A binder for this site faces mixed chemistry: valines lie close to lysines and glutamates, on strands whose backbone has its own polar groups to satisfy. The target is a DUF4352 domain-containing protein from Eubacteriales, possibly a single domain of it, and the binder is a nanobody. All structures and binding effects here are model predictions, not experimental findings.

Target sequence: MLEKVGFELGEKKYVCISVRSTNGKPFDVTSAKYVLRNGEQEENLGTCEIMQKSDTETLLSALIQPMIKGGSYTLEFTYEIPPEILKHEVRIYVS

Starting nanobody: QVQLVESGGGLVQAGGSLRLSCAASGITTRLYSMAWYRQDPGKQRALVARIYGEGIMIYDDSVKGRFTISRDNAKNTVHLQMNSLKPEDTAVYYCNAYDDVTDEEYWGQGTQVTVSS

Predicted starting complex, target first:
Amino acid sequence: MLEKVGFELGEKKYVCISVRSTNGKPFDVTSAKYVLRNGEQEENLGTCEIMQKSDTETLLSALIQPMIKGGSYTLEFTYEIPPEILKHEVRIYVS
Amino acid sequence: QVQLVESGGGLVQAGGSLRLSCAASGITTRLYSMAWYRQDPGKQRALVARIYGEGIMIYDDSVKGRFTISRDNAKNTVHLQMNSLKPEDTAVYYCNAYDDVTDEEYWGQGTQVTVSS
Repeated sequence: MLEKVGFELGEKKYVCISVRSTNGKPFDVTSAKYVLRNGEQEENLGTCEIMQKSDTETLLSALIQPMIKGGSYTLEFTYEIPPEILKHEVRIYVS
Repeated sequence: QVQLVESGGGLVQAGGSLRLSCAASGITTRLYSMAWYRQDPGKQRALVARIYGEGIMIYDDSVKGRFTISRDNAKNTVHLQMNSLKPEDTAVYYCNAYDDVTDEEYWGQGTQVTVSS
């Protein structure tokens, strides 16, 4: 199932994702960034706030304000748990 | 018949904490999202926080860092941990759930949160 997060046009809200260890091993996220795209256009980008909740769970936060109603928005998180570089995409619908 | 039952509201002094809980009953499927809204007198309900099934959360700018939404997917239960409460957080808080299979939205009866200075 593809998760699609809803915004009303002009809303400015944090989108947060939870990164969790599936094998119980501790991990650290050493960097995280986000890009908000409407189709091919990068509307907004920045660094995520990184909040370690436990040895096995970390939250990544992006503050976004999509400005185009009904667009084909994606919010892409890119984060590092060395030596890996990982990505997660959230689809956004703006009404 | 789906019912959302809120609990955990009440009176608290500024700087204090409350934990709101909402349990959904009468549903056999996993809810797509669960959320907390607030309503001030004479105004429309406003989203405070929403949580989706795979660990995606939305927060209003005014509560980020103070409030934490969480859910227990197995029990269709959502919580709102409210820390560092301010008098302006005073409102009726409503639980909301959305079932994307039936395209139905559900609301609780609301719970009063009052923060005194």

Numbering is sequential along each chain and follows no antibody scheme. Initially, the nanobody's CDR2 loop lies along a target strand, with Gly55, Met57 and Tyr59 pairing backbone to backbone with the target's Ser18, Cys16 and Tyr14. Every mutation is in the nanobody, and each variant is built on and compared with the best design so far, the template.

## Variant 1: positions 52 and 100

Isoleucine goes in place of Tyr52, and glycine in place of Asp100. The tyrosine, in CDR2, rests on target Val5 and hydrogen-bonds to the Gly6 backbone; the CDR3 aspartate has no steady contact. The variant ranks far worse. It has no reliable pose, and either mutation could be responsible.

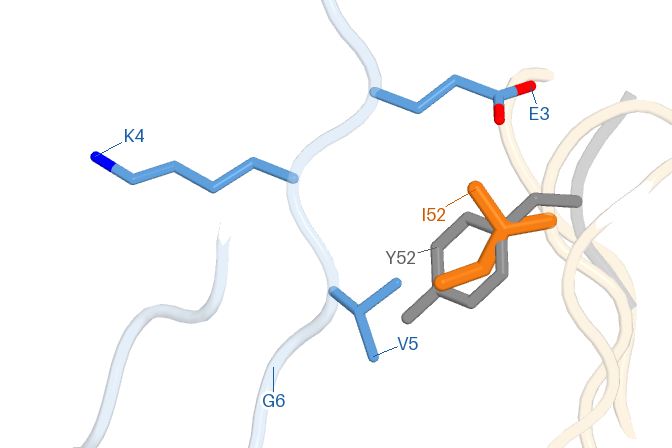
Isoleucine at 52 overlaid on the template's pose near target Val5 and Gly6, with the old side chain gray, the new one orange and target residues blue. Only one of the repeated predictions is pictured each time, with dashes for its possible hydrogen bonds; the description keeps to bonds found in a majority of the models.

## Variant 2: position 57

Here isoleucine stands in place of Met57, which both pairs with and packs against target Cys16. The result is expected to be a weaker binder. Its placement is uncertain, but branching next to the backbone may fit this spot poorly.

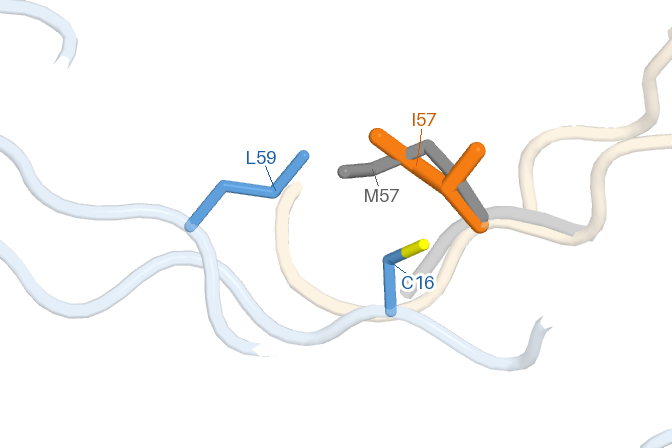
Isoleucine in place of Met57, beside target Cys16 and Leu59.

## Variant 3: position 52

Lysine in place of Tyr52, the ring on target Val5, is predicted to be very damaging. No dependable pose emerges; a positive charge plausibly sits badly between the valine and target Lys4.

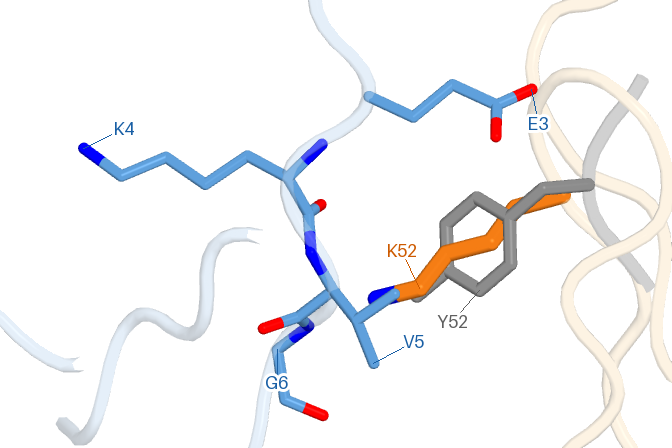
Lysine at 52 overlaid on the template's pose near target Lys4 and Val5.

## Variant 4: positions 32, 52, 55 and 56

This variant has asparagine in place of Tyr32, histidine for Tyr52, tryptophan for Gly55 and methionine for Ile56. The old residues touch, respectively, the target's Lys4 backbone, Val5 and Gly6, Ser18, and Glu3 and Val90. It scores far below the template. With so much changed and no trustworthy pose, the cause stays open.

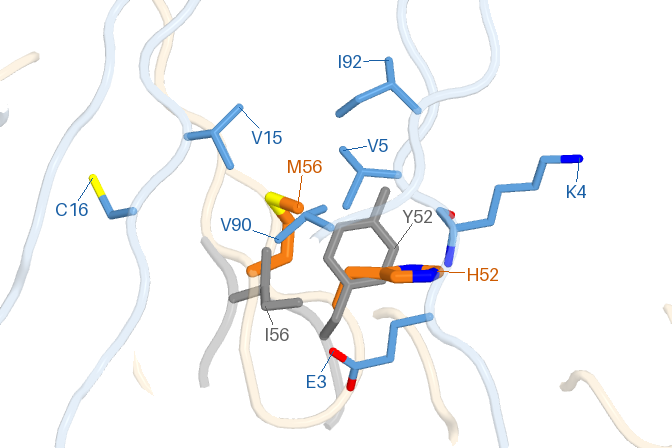
Methionine at 56 and histidine at 52 overlaid on the template's pose near target Glu3, Val5 and Val90.

## Variant 5: positions 52 and 54

Phenylalanine in place of Tyr52 removes the hydroxyl near target Gly6, while aspartate in place of Glu54 shortens a residue lying against target Glu3. The pair ranks far worse. The pose is unresolved, so even conservative mutations may disturb this starting interface.

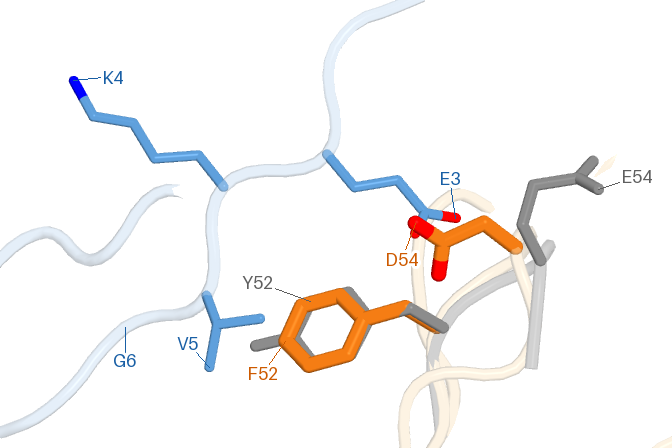
Phenylalanine at 52 and aspartate at 54 overlaid on the template's pose near target Glu3 to Gly6.

## Variant 6: position 56

Ile56 packs against target Glu3 and Val90. With glutamine in its place, the nanobody is expected to be a much weaker binder. It cannot be placed confidently, probably because a polar amide is a poor partner for the valine.

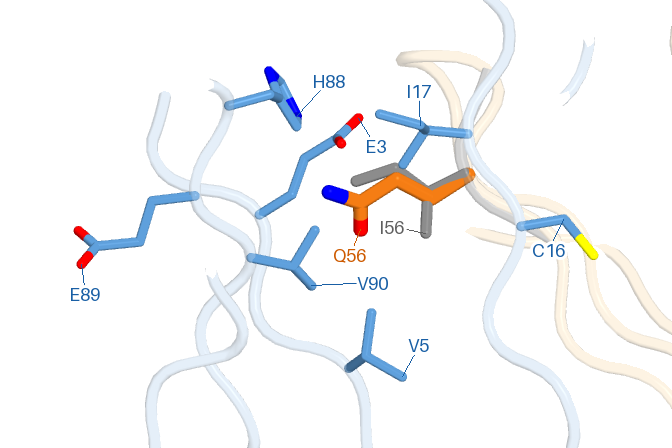
Glutamine at 56 overlaid on the template's pose near target Glu3 and Val90.

## Variant 7: positions 29, 53, 55 and 101

Phenylalanine comes in place of Thr29, asparagine for Gly53, serine for Gly55 and aspartate for Val101. Thr29 (CDR1) and Val101 (CDR3) lack steady contacts, Gly53 grazes target Glu3, and Gly55 pairs with target Ser18. The variant ranks far better and becomes the template.

Ser55 keeps the pairing, Asp101 brushes target Lys4, and Phe29 has no steady partner. Elsewhere, Glu54 gains a backbone hydrogen bond to target Arg20, while Tyr52 and Met57 reach target Lys4 and Ser18; the Tyr32 bond and framework Leu47's contact with target Lys13 disappear. Replacing glycines might stiffen CDR2, but no single mutation can be credited.

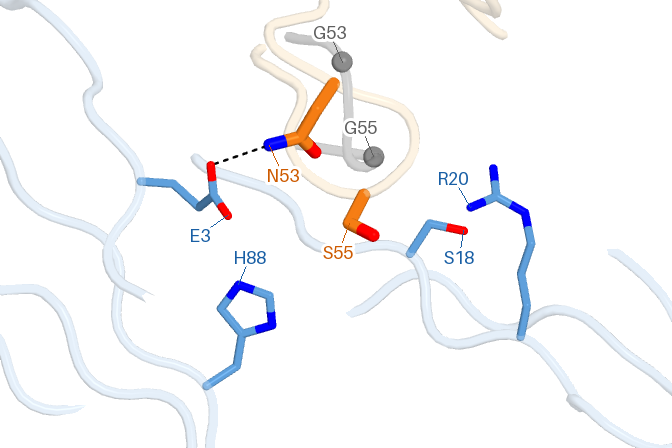
Serine at 55 and asparagine at 53, with target Glu3, Ser18 and Arg20.

## Variant 8: positions 53, 55, 58 and 101

Glycines return in place of Asn53 and Ser55, and valine in place of Asp101, undoing the mutations near target Glu3, Ser18 and Lys4. Valine also replaces Ile58, which covers target Val5, Lys13 and Val15. The combination scores about level with the template and is not adopted.

Val58 touches only Lys13, and the Ser18 pairing goes. The reverted residues thus seem dispensable here; Phe29 may matter, or Val58 may compensate.

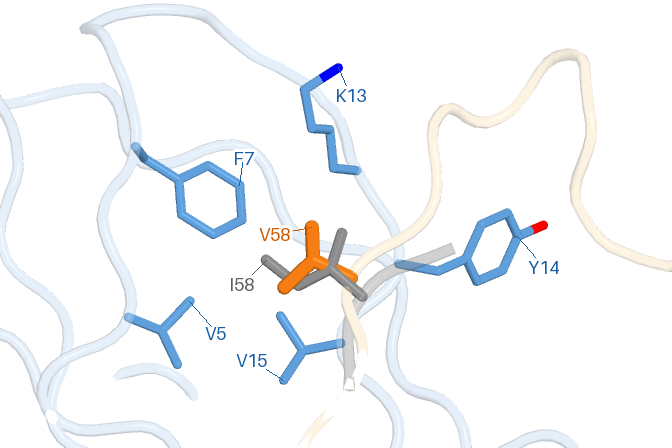
Valine in place of Ile58, near target Val5, Lys13 and Val15.

## Variant 9: positions 53 and 57

Tyrosine goes in place of Asn53, at the fringe of target Glu3, and alanine in place of Met57, which now spans target Cys16, Ser18 and Leu59. Together they are predicted to be very damaging. No firm pose results; lost packing or added bulk could each be the cause.

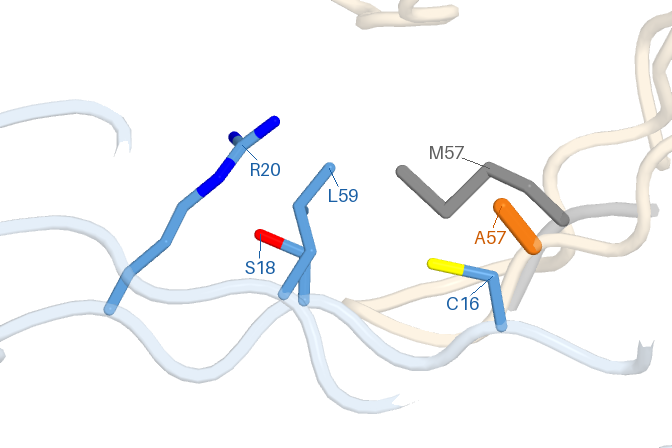
Alanine in place of Met57, facing target Cys16, Ser18 and Leu59.

## Variant 10: position 57

Tyrosine in place of Met57, over the same target patch around Cys16, ranks worse. The ring retains methionine's contacts and adds a hydrogen bond to target Arg20. However, Ile56 leaves target Val90, Tyr52 leaves Lys4, and framework Thr68 loses its bond to target Lys53, suggesting that the ring displaces its neighbors.

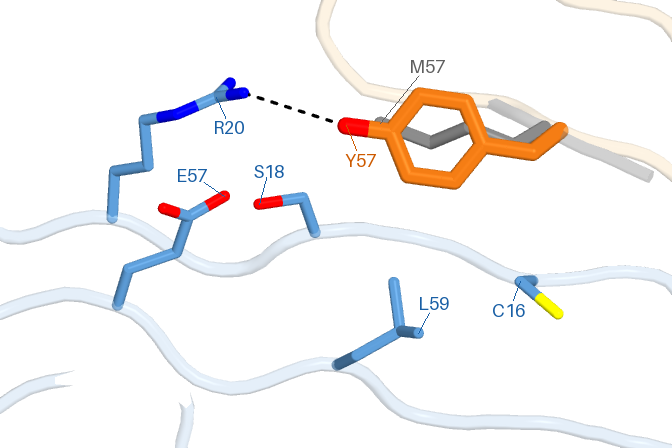
Tyrosine in place of Met57, with target Cys16, Ser18, Arg20 and Leu59.

## Variant 11: position 59

The CDR2 residue Tyr59 leans on target Cys16. Phenylalanine in its place scores below the template. It still touches Cys16 and pairs with the target's Tyr14 backbone, but contacts with target Lys4, Ser18 and Lys53 fade elsewhere. The hydroxyl may help indirectly.

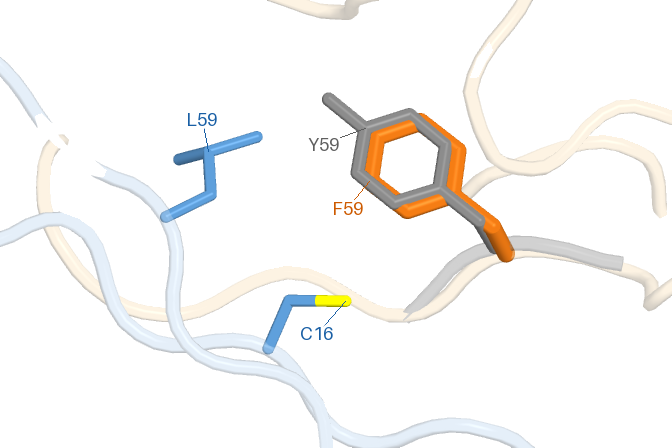
Phenylalanine in place of Tyr59, near target Cys16 and Leu59.

## Variant 12: position 56

Serine takes the place of Ile56 against target Glu3 and Val90. This variant ranks far worse. As with glutamine, the pose is unreliable, which points to a need for nonpolar bulk here.

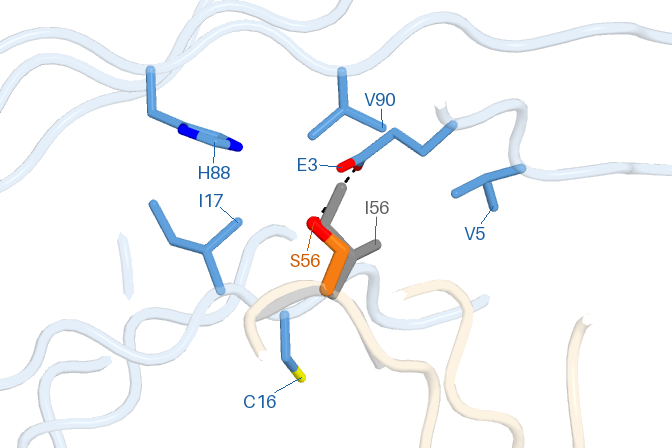
Serine in place of Ile56, near target Glu3 and Val90.

## Variant 13: position 99

Asp99, in CDR3, has no lasting contact with the target. Serine in its place is predicted to be tolerated, with essentially no change, and the template stays. The serine finds no partner either, which likely explains the indifference.

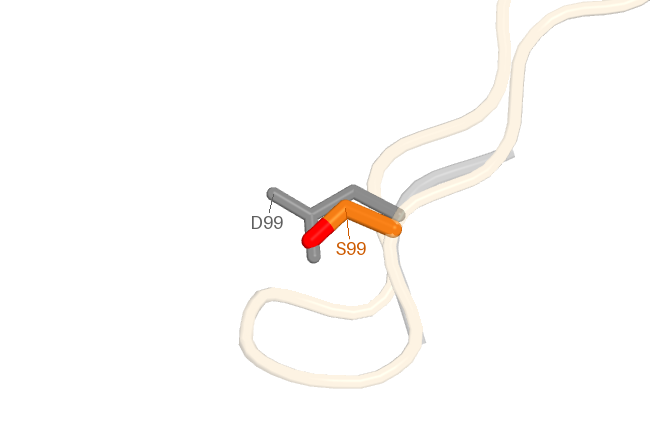
Serine in place of Asp99, with no target residue close enough to draw.

## Variant 14: positions 52 and 57

Isoleucine goes in place of Tyr52, now on target Lys4 and Val5, and leucine in place of Met57, on target Cys16, Ser18 and Leu59. The pair is predicted to be advantageous, and both enter the template.

Ile52 settles against target Leu2 and Val5, a natural aliphatic match, and Leu47 regains target Lys13. Leu57 keeps the backbone pairing, though with less packing. Isoleucine at 52 also appeared in variant 1, so that loss may reflect Gly100 or the different surroundings.

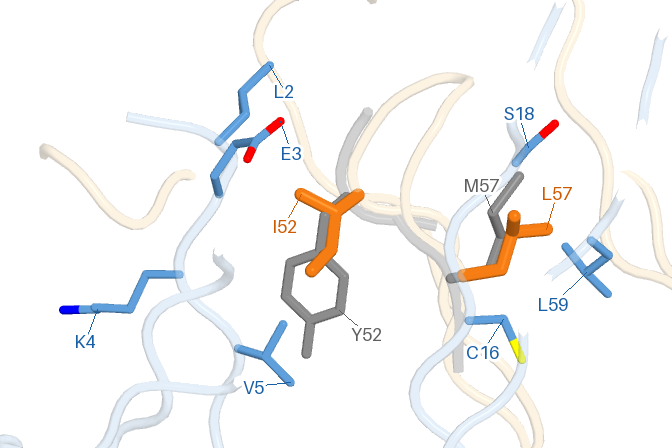
Leucine at 57 and isoleucine at 52, with target Leu2, Val5 and Cys16.

## Variant 15: positions 31, 33, 52 and 58

In CDR1, phenylalanine in place of Leu31 and alanine in place of Ser33 alter residues that skim target Leu2. Tyrosine also replaces Ile52, on target Leu2 and Val5, and leucine replaces Ile58, on target Val5, Lys13 and Val15. The variant scores far below the template.

The CDR1 contacts stay marginal, Tyr52 bonds to target Gly6, and Leu58 trades target Val15 for Phe7. That shift may be costly, but it is not isolated.

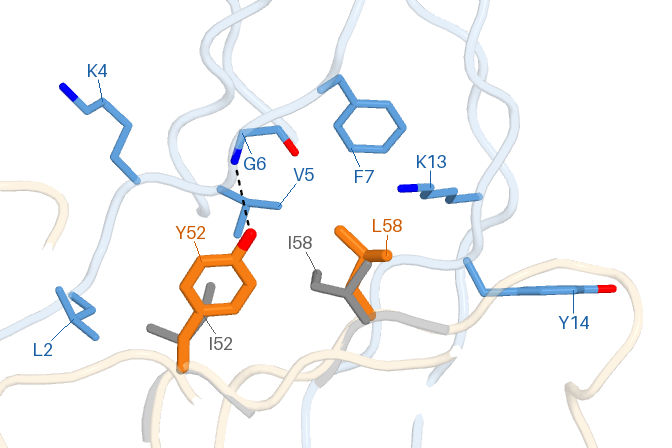
Leucine at 58 and tyrosine at 52, with target Leu2, Val5, Phe7 and Lys13.

## Variant 16: position 52

The sole mutation is tyrosine in place of Ile52, against target Leu2 and Val5. It ranks worse. Tyrosine keeps both contacts and bonds to the target's Gly6 backbone, yet Leu47 slips off target Lys13. In this setting, the compact side chain appears to let the nanobody seat better.

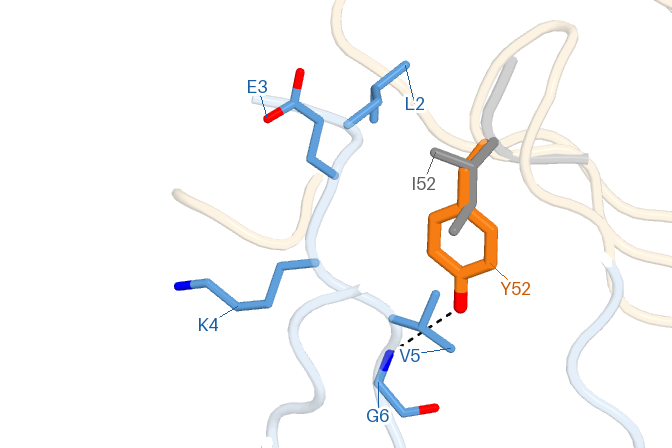
Tyrosine in place of Ile52, beside target Leu2, Val5 and Gly6.

## Variant 17: position 58

With threonine in place of Ile58, which touches target Val5, Lys13 and Val15, the nanobody is expected to be a stronger binder. The mutation joins the template. Its partners are unchanged, so contacts do not explain the gain; perhaps threonine keeps a strand-friendly branched shape while offering a more polar surface near the lysine.

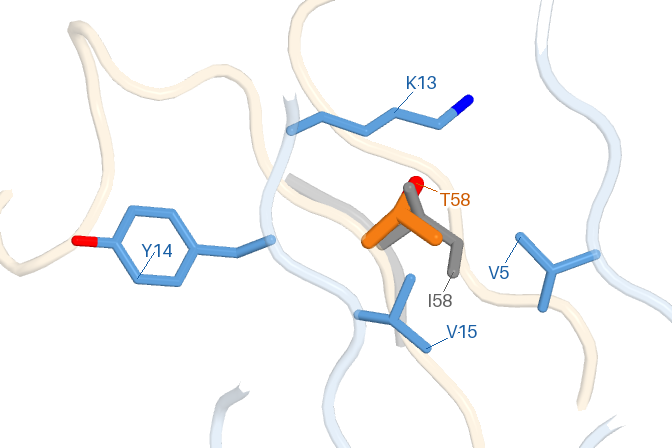
Threonine in place of Ile58, against target Val5, Lys13 and Val15.

## Variant 18: position 52

Tyrosine in place of Ile52, which now packs only on target Leu2, scores below the updated template. The ring reaches target Val5 and Gly6, but Thr58 loses Val5 and Asp100 loses a salt bridge to target Lys4. Again, the extra hydrogen bond seems not to repay the disturbance.

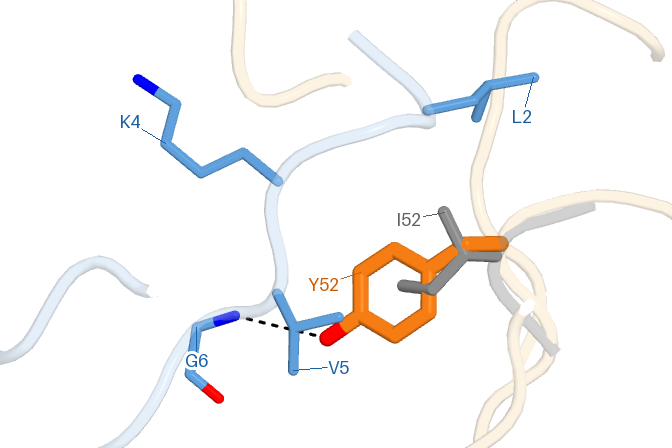
Tyrosine in place of Ile52, near target Leu2, Lys4, Val5 and Gly6.

## Variant 19: position 57

Leu57 pairs with and packs on target Cys16. Histidine in its place is predicted to be very damaging. It keeps those contacts, touches target Leu59 and hydrogen-bonds to target Ser18, so the contacts offer no explanation. Stripping water from a polar ring may cost more than the bond returns.

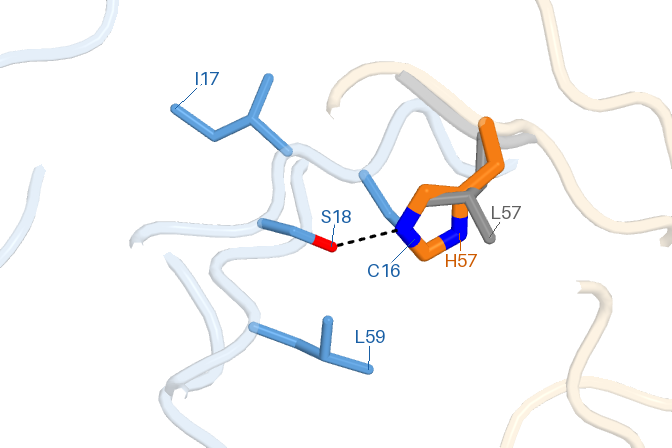
Histidine in place of Leu57, with target Cys16, Ser18 and Leu59.

## What this target wants

Variant 17 is the best design overall. It carries Phe29, Ile52, Asn53, Ser55, Leu57, Thr58 and Asp101, ranks far better than the start, and has a confidently predicted interface.

Final nanobody: QVQLVESGGGLVQAGGSLRLSCAASGITFRLYSMAWYRQDPGKQRALVARIINESILTYDDSVKGRFTISRDNAKNTVHLQMNSLKPEDTAVYYCNAYDDDTDEEYWGQGTQVTVSS

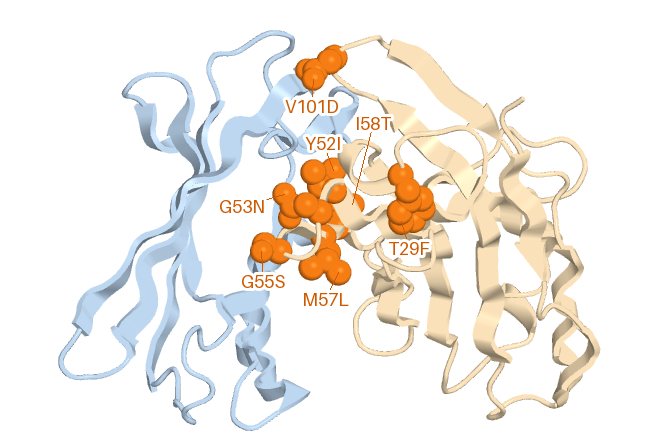
The final complex, with the target pale blue, the binder pale orange and side chains that differ from the start as orange spheres.

The predictions favor an interface carried by CDR2, with nanobody residues 55, 57 and 59 pairing backbone to backbone with target Ser18, Cys16 and Tyr14. Around that core, the nanobody's Asn53 and Glu54 hydrogen-bond to target Glu3 and Arg20, and its Lys64 and Asp100 form salt bridges with target Glu49 and Lys4.

Among nanobody side chains, the predictions favor leucine or methionine at 57, small, branched threonine at 58 and tyrosine at 59. Isoleucine is preferred at 52, against target Leu2, at least once the other mutations are present. Isoleucine is also worth keeping at 56, although it makes no steady contact in the final model.

They argue against lysine at 52, polar residues at 56, and rings or isoleucine at 57. An added side-chain hydrogen bond is no guarantee either: at both 52 and 57, nonpolar residues rank above alternatives that make one.